The target is the type II toxin-antitoxin system VapC family toxin from Roseateles; the sequence used may be a single domain of it.

Target sequence: MTGIDTNILVRIFVSDDVRQTAIAQRFMEALTPEEPGYISTVALLELWWVLHRTYQMEKMALVRAVRRLLDAPHLLIEHKEEVSEAVGNFLTGNANLQDYLVERRCFGAGCARTMTFDRAAARSAGMTLVDQIPIASPAPNSVSTPSTAKMAAAIP

Starting binder, a 67-residue minibinder: DDVDDDLDDLEDFALKRAREAYRERLKDGNGDDGDAEETEREYKQALNNLRFNIFFYRLERKYRRRQ

Predicted starting complex, target first:
Amino acid sequence: MTGIDTNILVRIFVSDDVRQTAIAQRFMEALTPEEPGYISTVALLELWWVLHRTYQMEKMALVRAVRRLLDAPHLLIEHKEEVSEAVGNFLTGNANLQDYLVERRCFGAGCARTMTFDRAAARSAGMTLVDQIPIASPAPNSVSTPSTAKMAAAIP
Amino acid sequence: DDVDDDLDDLEDFALKRAREAYRERLKDGNGDDGDAEETEREYKQALNNLRFNIFFYRLERKYRRRQ
């Protein structure tokens, strides 16, 4: 099993260096189901960022690029099911792919919620705005009821 | 195999036709630098999309033949 760095993947999706694209293609063609390539979640996010920001690739092309990797028969994708779900949510939503993947990875890790300052992530990616941090209540077994306190400046 | 060679020829033909269409759009753009940059960016994106989709199609065919 062979790890694949982001820059190899960029050459597959962006043919602005003919020699490096040819080398990257030959490397990918040499992979087999018995000797697969491995793509980490970190490399996938970096790839998306480079294609989106550096190469200004449009949303549908970004979705297709990531789905081609998910469907390739000789690639193992770290957290493949969560990545696939995040891409599907990205396709129909208004947040960035990063937001959907962060949310899905947090959910898969057992998080009750994912906090954000970003309204688009909260609205579209199922995150919770940090401006609504609950005020912790004291244990109710005391003889007095504590007065309601305003929000503490604690960020998770 | 002959199918793989035919796919290479089709890719070359499609890329050549896309290049010709791009050059014709530049002539119609009348030298507006903003329009010319946008046209070139759209063309490069269309080429990249064509190329990587053909690459993965060939890759999938090669894998299925091994089975």

Structures and outcomes alike are computational predictions here, and no binding was measured in any assay.

The first variant was R51E/N53Y, both on the binder's second helix. In the parent sequence, R51 only grazed the target's S15, while N53 made a hydrogen bond to the target's R68. The variant was predicted to bind far more weakly, so the parent sequence stayed as it was. The model settled on no reliable arrangement, so there are no new contacts to describe. A likely factor is that tyrosine is much bulkier than asparagine at a spot where a small polar side chain had been serving R68, but R51E changed at the same time and the two can't be separated.

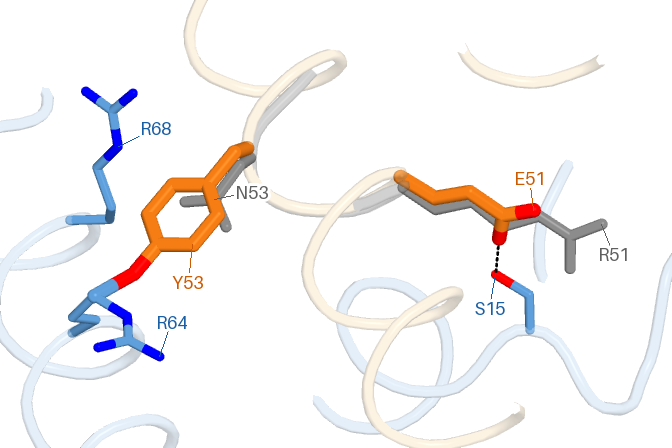
Close-up of R51E/N53Y near target residues S15, R64 and R68, with the old side chains in gray, the new ones in orange and the target in blue. In every panel, a dashed line is a polar contact in that particular model; only those that persist from model to model count as bonds in the text.

Next came R41H/F55L/R66L, again all on helix 2. F55 was the major contact of the three, packing against the target's I12, Q25, M28 and E29. R41 made only slight contact with Q56, and R66 had no lasting contact. The predicted effect was strongly negative, and the parent sequence was kept. No trustworthy pose came out of the prediction. Leucine is still hydrophobic but smaller than phenylalanine and without its ring, so a poorer fill of the I12/M28 patch is a reasonable guess, though not one this combination proves.

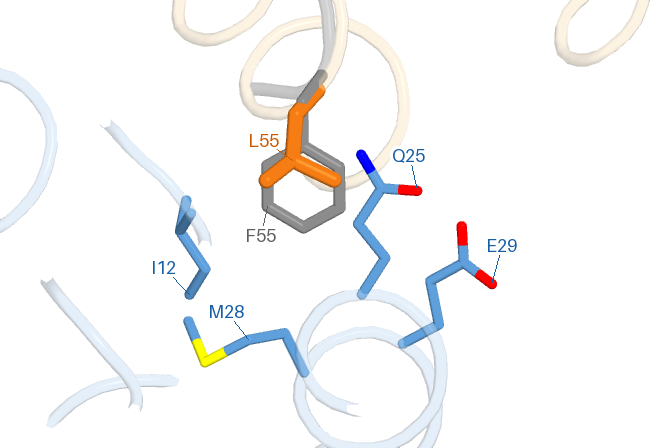
Close-up of F55L with target residues I12, Q25, M28 and E29.

F55M/F56L/Y63W altered three aromatic positions at once. F55 sat on I12, Q25, M28 and E29; its neighbor F56 covered I12, F13, M28, R68, L69 and A72; and Y63, near the end of the helix, packed on P73 in a target loop. This variant was predicted to destabilize the complex by a large margin, and none of its edits was carried forward. Its interface could not be modelled with confidence. Two of the edits swapped an aromatic ring for an aliphatic chain, which probably cost packing, but the share of each edit is unknown.

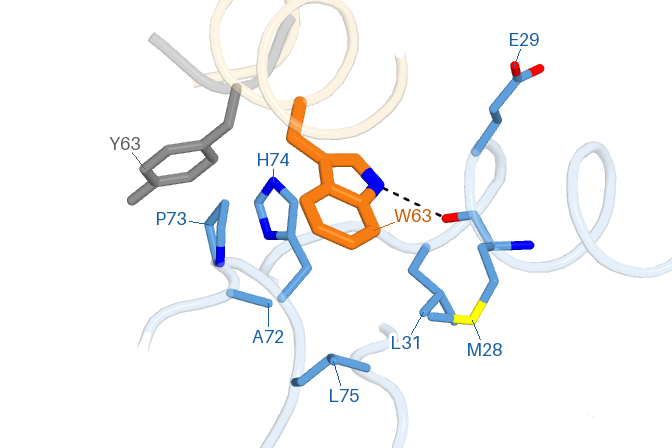
Close-up of Y63W with target residues M28, E29, L31, A72, P73, H74 and L75.

N49E/R51Y worked at the edge of the interface. N49 brushed against the target's A61, and R51 had the same light touch on S15 as before. The variant was predicted to be neutral, about level with the parent sequence, which therefore remained in place. Here the contacts were resolved: E49 packed on R64 and formed a salt bridge with it, Y51 still merely grazed S15, and the binder's K62 gained a salt bridge with E29. Against that, F52 lost its packing on R64 and F56 lost its packing on M28. The gains and losses may simply have offset each other.

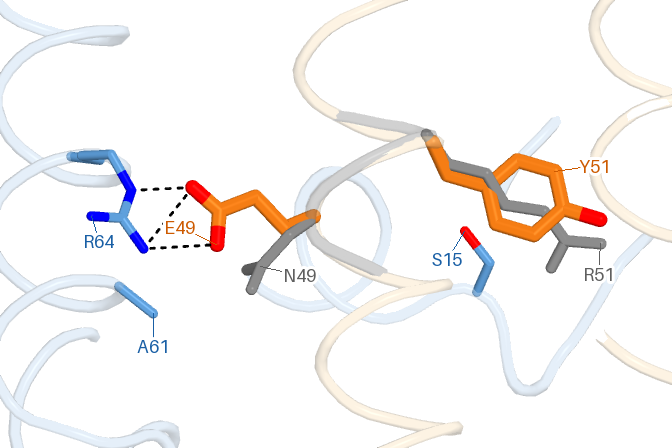
Close-up of N49E/R51Y with target residues S15, A61 and R64.

F55H/F56V returned to the two adjacent phenylalanines, whose contacts were still those of the starting design: I12, Q25, M28 and E29 for F55, and I12, F13, M28, R68, L69 and A72 for F56. Predicted binding was weaker, and the edits were dropped. The prediction offered no dependable interface. Histidine is more polar than phenylalanine and valine is much smaller, so both changes probably suited this largely hydrophobic surface less well.

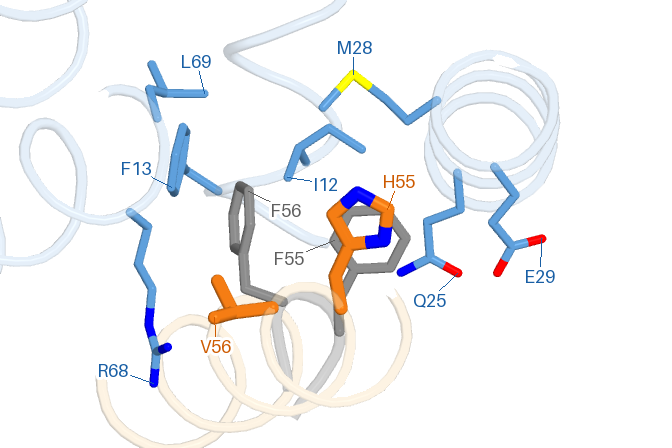
Close-up of F55H/F56V, with the variant laid onto the earlier design's pose, and target residues I12, F13, Q25, M28, E29, R68 and L69.

T39A/N48D/N49E combined one edit away from the interface with two on it. T39 had no lasting target contact, N48 hydrogen-bonded to the backbone of S15, and N49 lightly touched A61. The variant was predicted to bind more tightly, and all three edits became part of the parent sequence. D48 kept the hydrogen bond to the S15 backbone and also packed on V14, while E49 packed on R64 and made a salt bridge with it. As in the earlier N49E variant, F52 lost R64 and F56 lost M28. Opposite charges at E49 and R64 probably helped, but N49E had already appeared in a variant with no net gain, so it can't be given the credit alone.

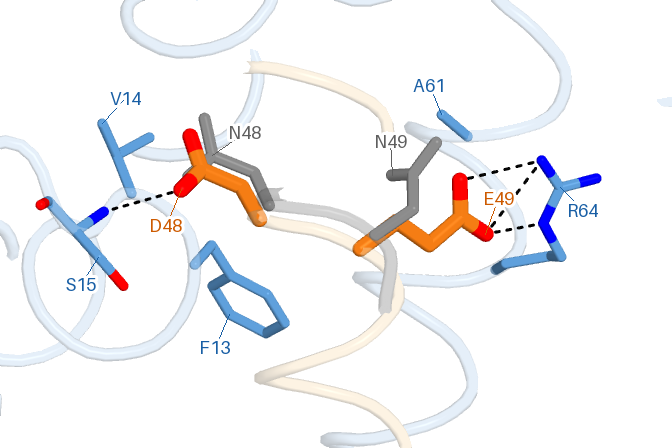
Close-up of N48D/N49E with target residues F13, V14, S15, A61 and R64.

Q45A/D48E/F52M tested three contact positions. In the parent sequence, Q45 hydrogen-bonded to the backbone of Y55 and Q56, D48 packed on V14 and held the S15 backbone, and F52 packed on F13, A65 and R68. The edits were predicted to be deleterious together, and the parent sequence was unchanged. No contacts could be assigned with confidence. Alanine's side chain cannot make the hydrogen bonds that Q45 made, which is one plausible cost; the separate effects of D48E and F52M remain open.

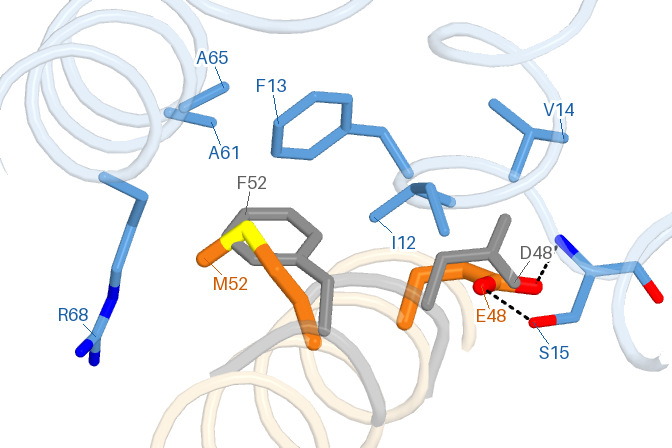
Close-up of D48E/F52M with target residues I12, F13, V14, S15, A61, A65 and R68.

F55N/E60D paired the central phenylalanine, on I12, Q25, M28 and E29, with E60, which formed a salt bridge with the target's R68. The outcome was a much weaker predicted binder, and neither edit was kept. The modelled complex gave no usable contacts. Asparagine puts a small polar group where a large hydrophobic ring had been, a likely problem beside I12 and M28. Aspartate keeps the negative charge of E60 on a shorter side chain, and whether that mattered cannot be told from this pair.

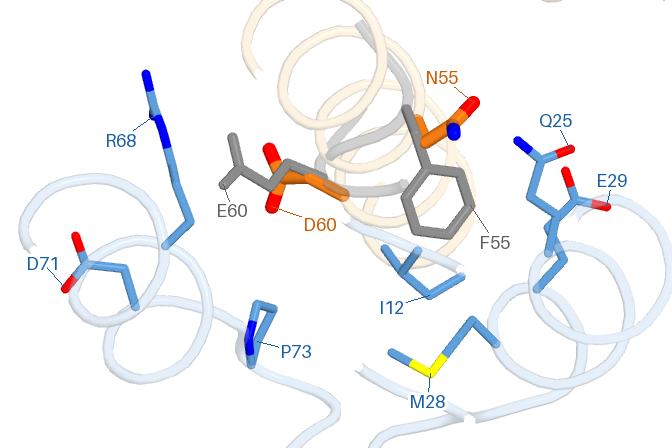
Close-up of F55N/E60D with target residues I12, Q25, M28, E29, R68, D71 and P73.

N53S/F56S placed serine at two positions. N53 hydrogen-bonded to R68, and F56 packed on I12, F13, R68, L69 and A72. This variant was predicted to destabilize the complex severely, so the parent sequence carried on without it. Again, no firm binding arrangement emerged. Replacing F56 with a small polar residue would be expected to give up most of its hydrophobic contact, though N53S may have contributed as well.

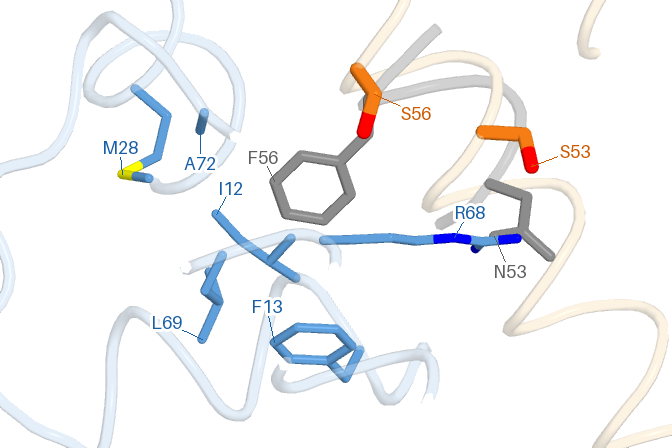
Close-up of N53S/F56S with target residues I12, F13, M28, R68, L69 and A72.

E49I/F56Y/L59E changed the charge pattern as well as the packing. E49 packed on R64 and was salt-bridged to it, F56 covered I12, F13, R68, L69 and A72, and L59 packed on E29 and P73. Predicted binding was far weaker, and all three edits were discarded. The new side chains had no contacts that could be trusted. E49I removes the charge that paired with R64, and L59E brings a negative charge toward the negative E29, so unfavorable electrostatics are a fair inference. The part played by F56Y is unclear.

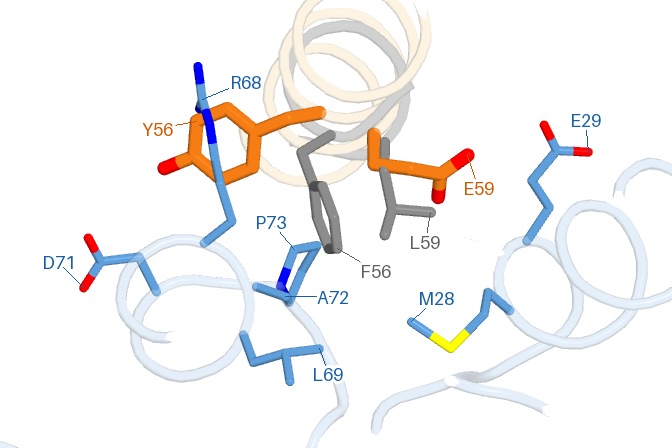
Close-up of F56Y/L59E, with the variant laid onto the earlier design's pose, and target residues M28, E29, R68, L69, D71, A72 and P73.

R41S/E49Q/F52V touched three separate parts of the helix 2 surface. R41 hydrogen-bonded to Q56, E49 made its salt bridge with R64, and F52 packed on F13, A65 and R68. The predicted effect was strongly negative, and the parent sequence held. The prediction did not converge on a credible interface. Glutamine is uncharged and cannot replace the salt bridge, and valine is far smaller than phenylalanine; either loss, or both, could lie behind the result.

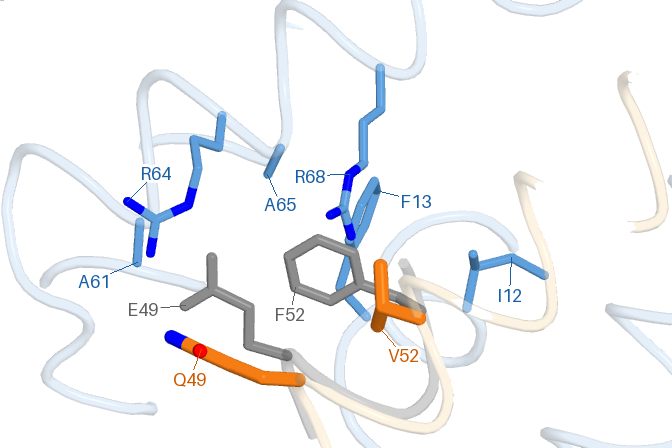
Close-up of E49Q/F52V with target residues I12, F13, A61, R64, A65 and R68.

Q45L/L50V exchanged a polar contact for a hydrophobic one. Q45 hydrogen-bonded to the backbone of Y55 and Q56, while L50 had no lasting contact with the target. The variant was predicted to bind far more tightly, and both edits entered the parent sequence. L45 now packed on M57, V50 still made no steady contact, and the unedited Y57 gained both packing and a hydrogen bond to R68. Pairing leucine with methionine is sensible hydrophobic chemistry and probably helped, although L50V was never tested apart from it.

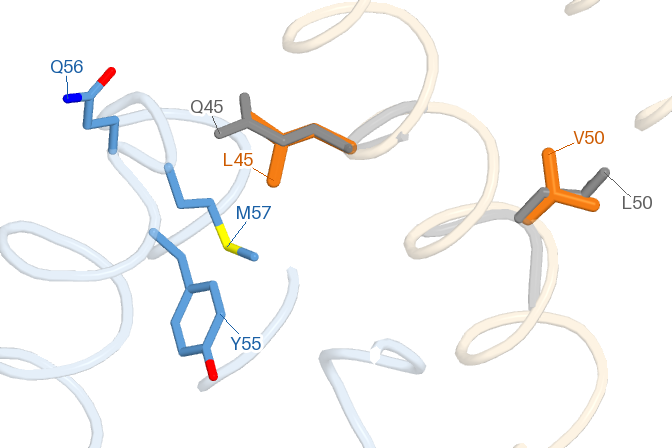
Close-up of Q45L/L50V with target residues Y55, Q56 and M57.

V3Q/F52Y/Y63A ranged widely. V3, in a loop near the binder's start, had no steady target contact; F52 packed on F13, A65 and R68; and Y63 packed on P73 and H74. Together the edits were predicted to stabilize the complex, and all were carried forward. Q3 remained without target contact, Y52 kept the same three partners as F52, and A63 still packed on P73 but no longer on H74. E60 gained a salt bridge with R68. That added charge pairing may have contributed, but the contacts don't show which edit was responsible.

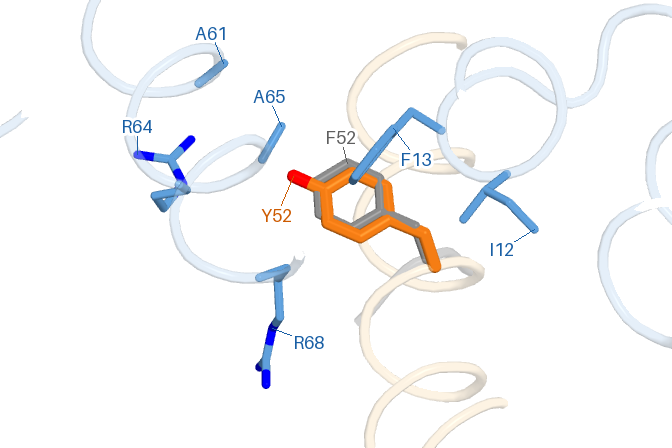
Close-up of F52Y with target residues I12, F13, A61, R64, A65 and R68.

K16R/Y57D joined a helix 1 residue with no lasting target contact to Y57, which both packed on and hydrogen-bonded to R68. The variant was predicted to bind more weakly, and the parent sequence kept K16 and Y57. R16 made no target contact. D57 formed a salt bridge with R68, and the binder's R66 formed one with the target's E34. Despite those charge pairs the prediction worsened, perhaps because aspartate lacks the large aromatic surface that Y57 had laid against R68.

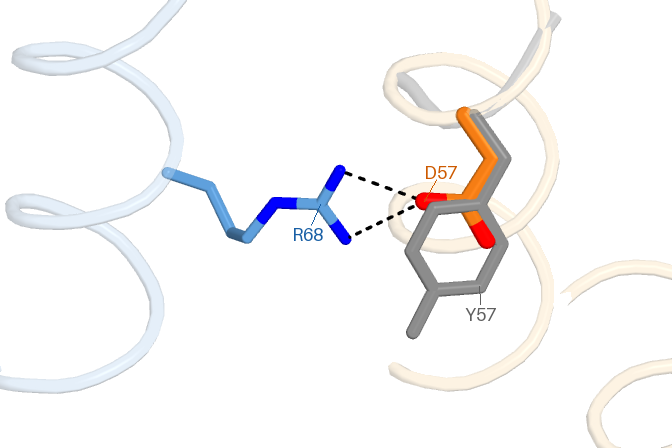
Close-up of Y57D with target residue R68.

F55E/L59K put charges at two hydrophobic positions. F55 packed on I12, Q25, M28 and E29, and L59 on M28, E29 and P73. The pair was predicted to be highly deleterious, and neither edit was retained. No reliable pose was found. E55 would bring a negative charge to a surface that includes both hydrophobic residues and the negative E29, a probable mismatch. L59K cannot be judged separately.

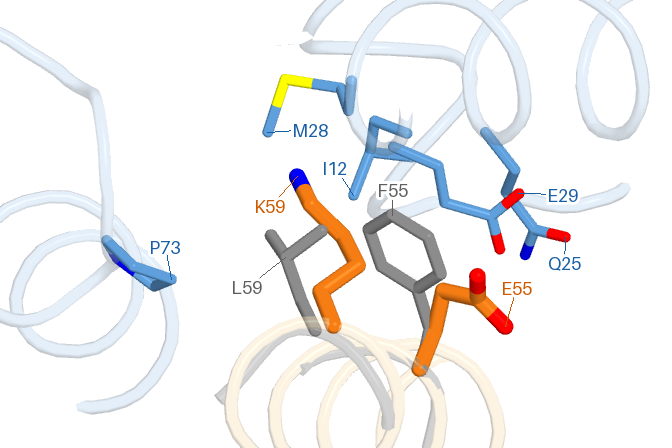
Close-up of F55E/L59K, with the variant laid onto the earlier design's pose, and target residues I12, Q25, M28, E29 and P73.

R23K/R25D/Y57D tested Y57D in different company. R23 and R25, on helix 1, made no steady contact with the target, while Y57 packed on and hydrogen-bonded to R68. Predicted binding was weaker, and the parent sequence was left alone. K23 and D25 stayed out of contact, D57 again made a salt bridge with R68, and Y52 gained a hydrogen bond to the backbone of A65. The same trade of aromatic packing for charge is a reasonable suspect, with the helix 1 edits not ruled out.

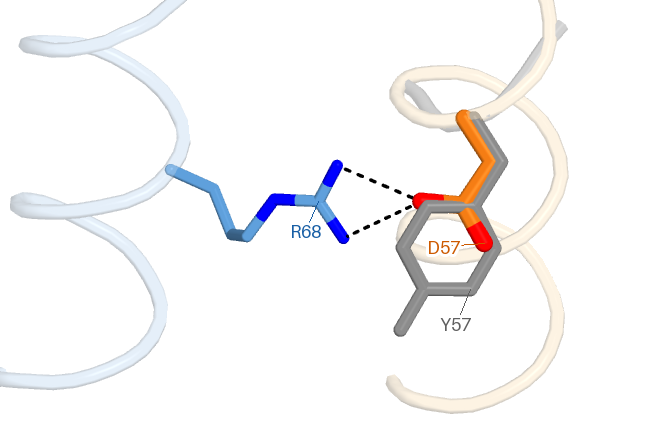
Close-up of Y57D, from the variant with R23K and R25D, with target residue R68.

Y57R/L59Y tried a positive charge at position 57. Y57 had its packing and hydrogen bond with R68, and L59 packed on M28, E29 and P73. The edits were predicted to be deleterious as a pair and went no further. Y59 kept all three of L59's partners and added a hydrogen bond to the backbone of P73, and K62 gained a salt bridge with E29. R57, however, lay close to R68, and repulsion between two positive charges probably outweighed those gains.

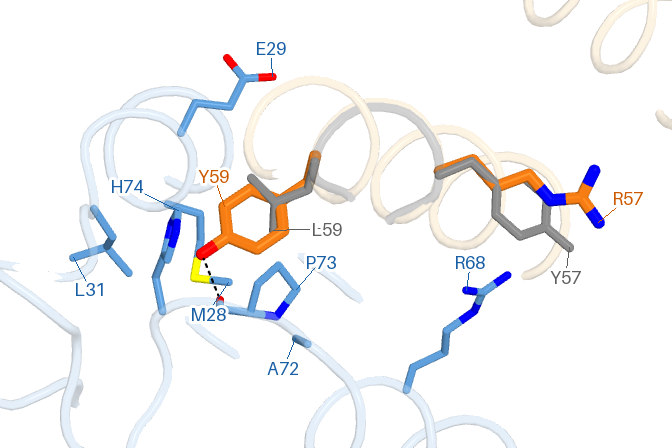
Close-up of Y57R/L59Y with target residues M28, E29, L31, R68, A72, P73 and H74.

D12P/Y57D combined a helix 1 edit with aspartate at 57. D12 had no steady target contact, and Y57 still packed on and hydrogen-bonded to R68. The complex was predicted to be less stable, so both original residues stayed. P12 touched nothing on the target. D57 paired with R68 and R58 gained a salt bridge with E29, but Y52 lost its packing on R68. Proline tends to disrupt helices, so D12P may have done harm of its own, alongside the loss of the tyrosine ring.

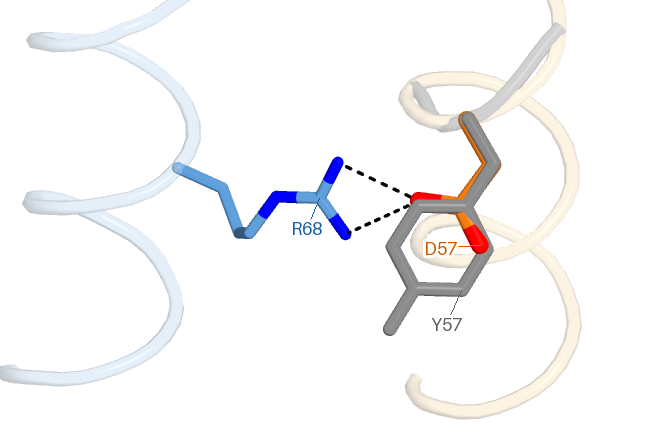
Close-up of Y57D, from the variant with D12P, with target residue R68.

The best design overall was therefore the parent sequence at this point, carrying V3Q, T39A, Q45L, N48D, N49E, L50V, F52Y and Y63A. It was predicted to bind far more tightly than the starting binder.

Final binder: DDQDDDLDDLEDFALKRAREAYRERLKDGNGDDGDAEEAEREYKLALDEVRYNIFFYRLERKARRRQ

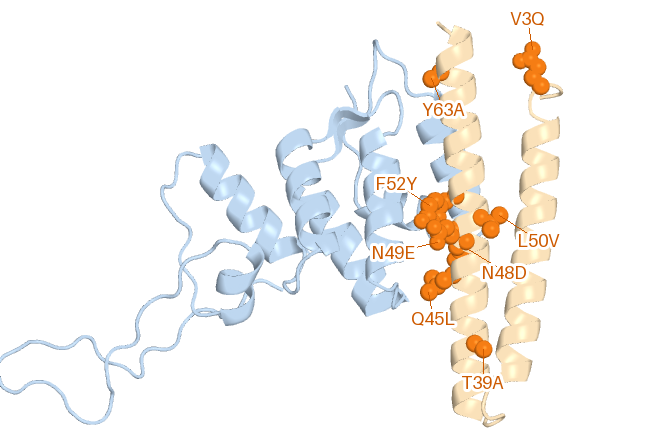
The whole final complex, with the target in pale blue, the binder in pale orange and the side chains that differ from the start shown as orange spheres.

What this target seems to want, according to the predictions, is one binder helix with a hydrophobic center and well-placed polar residues around it. Positions 55 and 56 carry the center, and both favor phenylalanine against I12, F13, M28, L69 and A72. Every variant that changed either one was predicted to be worse, whether the substitute was smaller, polar or charged, though always alongside other edits. Position 52 favors a large aromatic: tyrosine was in a winning combination, while methionine and valine were in losing ones. Leucine is the safer choice at 59, next to M28 and P73, and leucine at 45 suits M57.

Around that center, the target's arginines favor partners with the right charge or shape. Glutamate at 49 can pair with R64, and glutamate at 60 with R68. Asparagine at 53 hydrogen-bonds to R68, and tyrosine at 57 adds both packing and a hydrogen bond. Aspartate at 57 was predicted to be worse in three different combinations even though it formed a salt bridge, which is a useful warning that a new charge pair need not repay lost aromatic contact. Aspartate at 48 suits the S15 backbone and V14, and arginine at 41 can hydrogen-bond to Q56. At 63, alanine was tolerated within a winning set, so a large ring on P73 does not look essential.

The things to avoid are small or polar replacements at 55 and 56, a positive charge at 57 near R68, and added negative charge near E29. Because most edits were tested in groups, these are predicted preferences and not proven single-residue effects.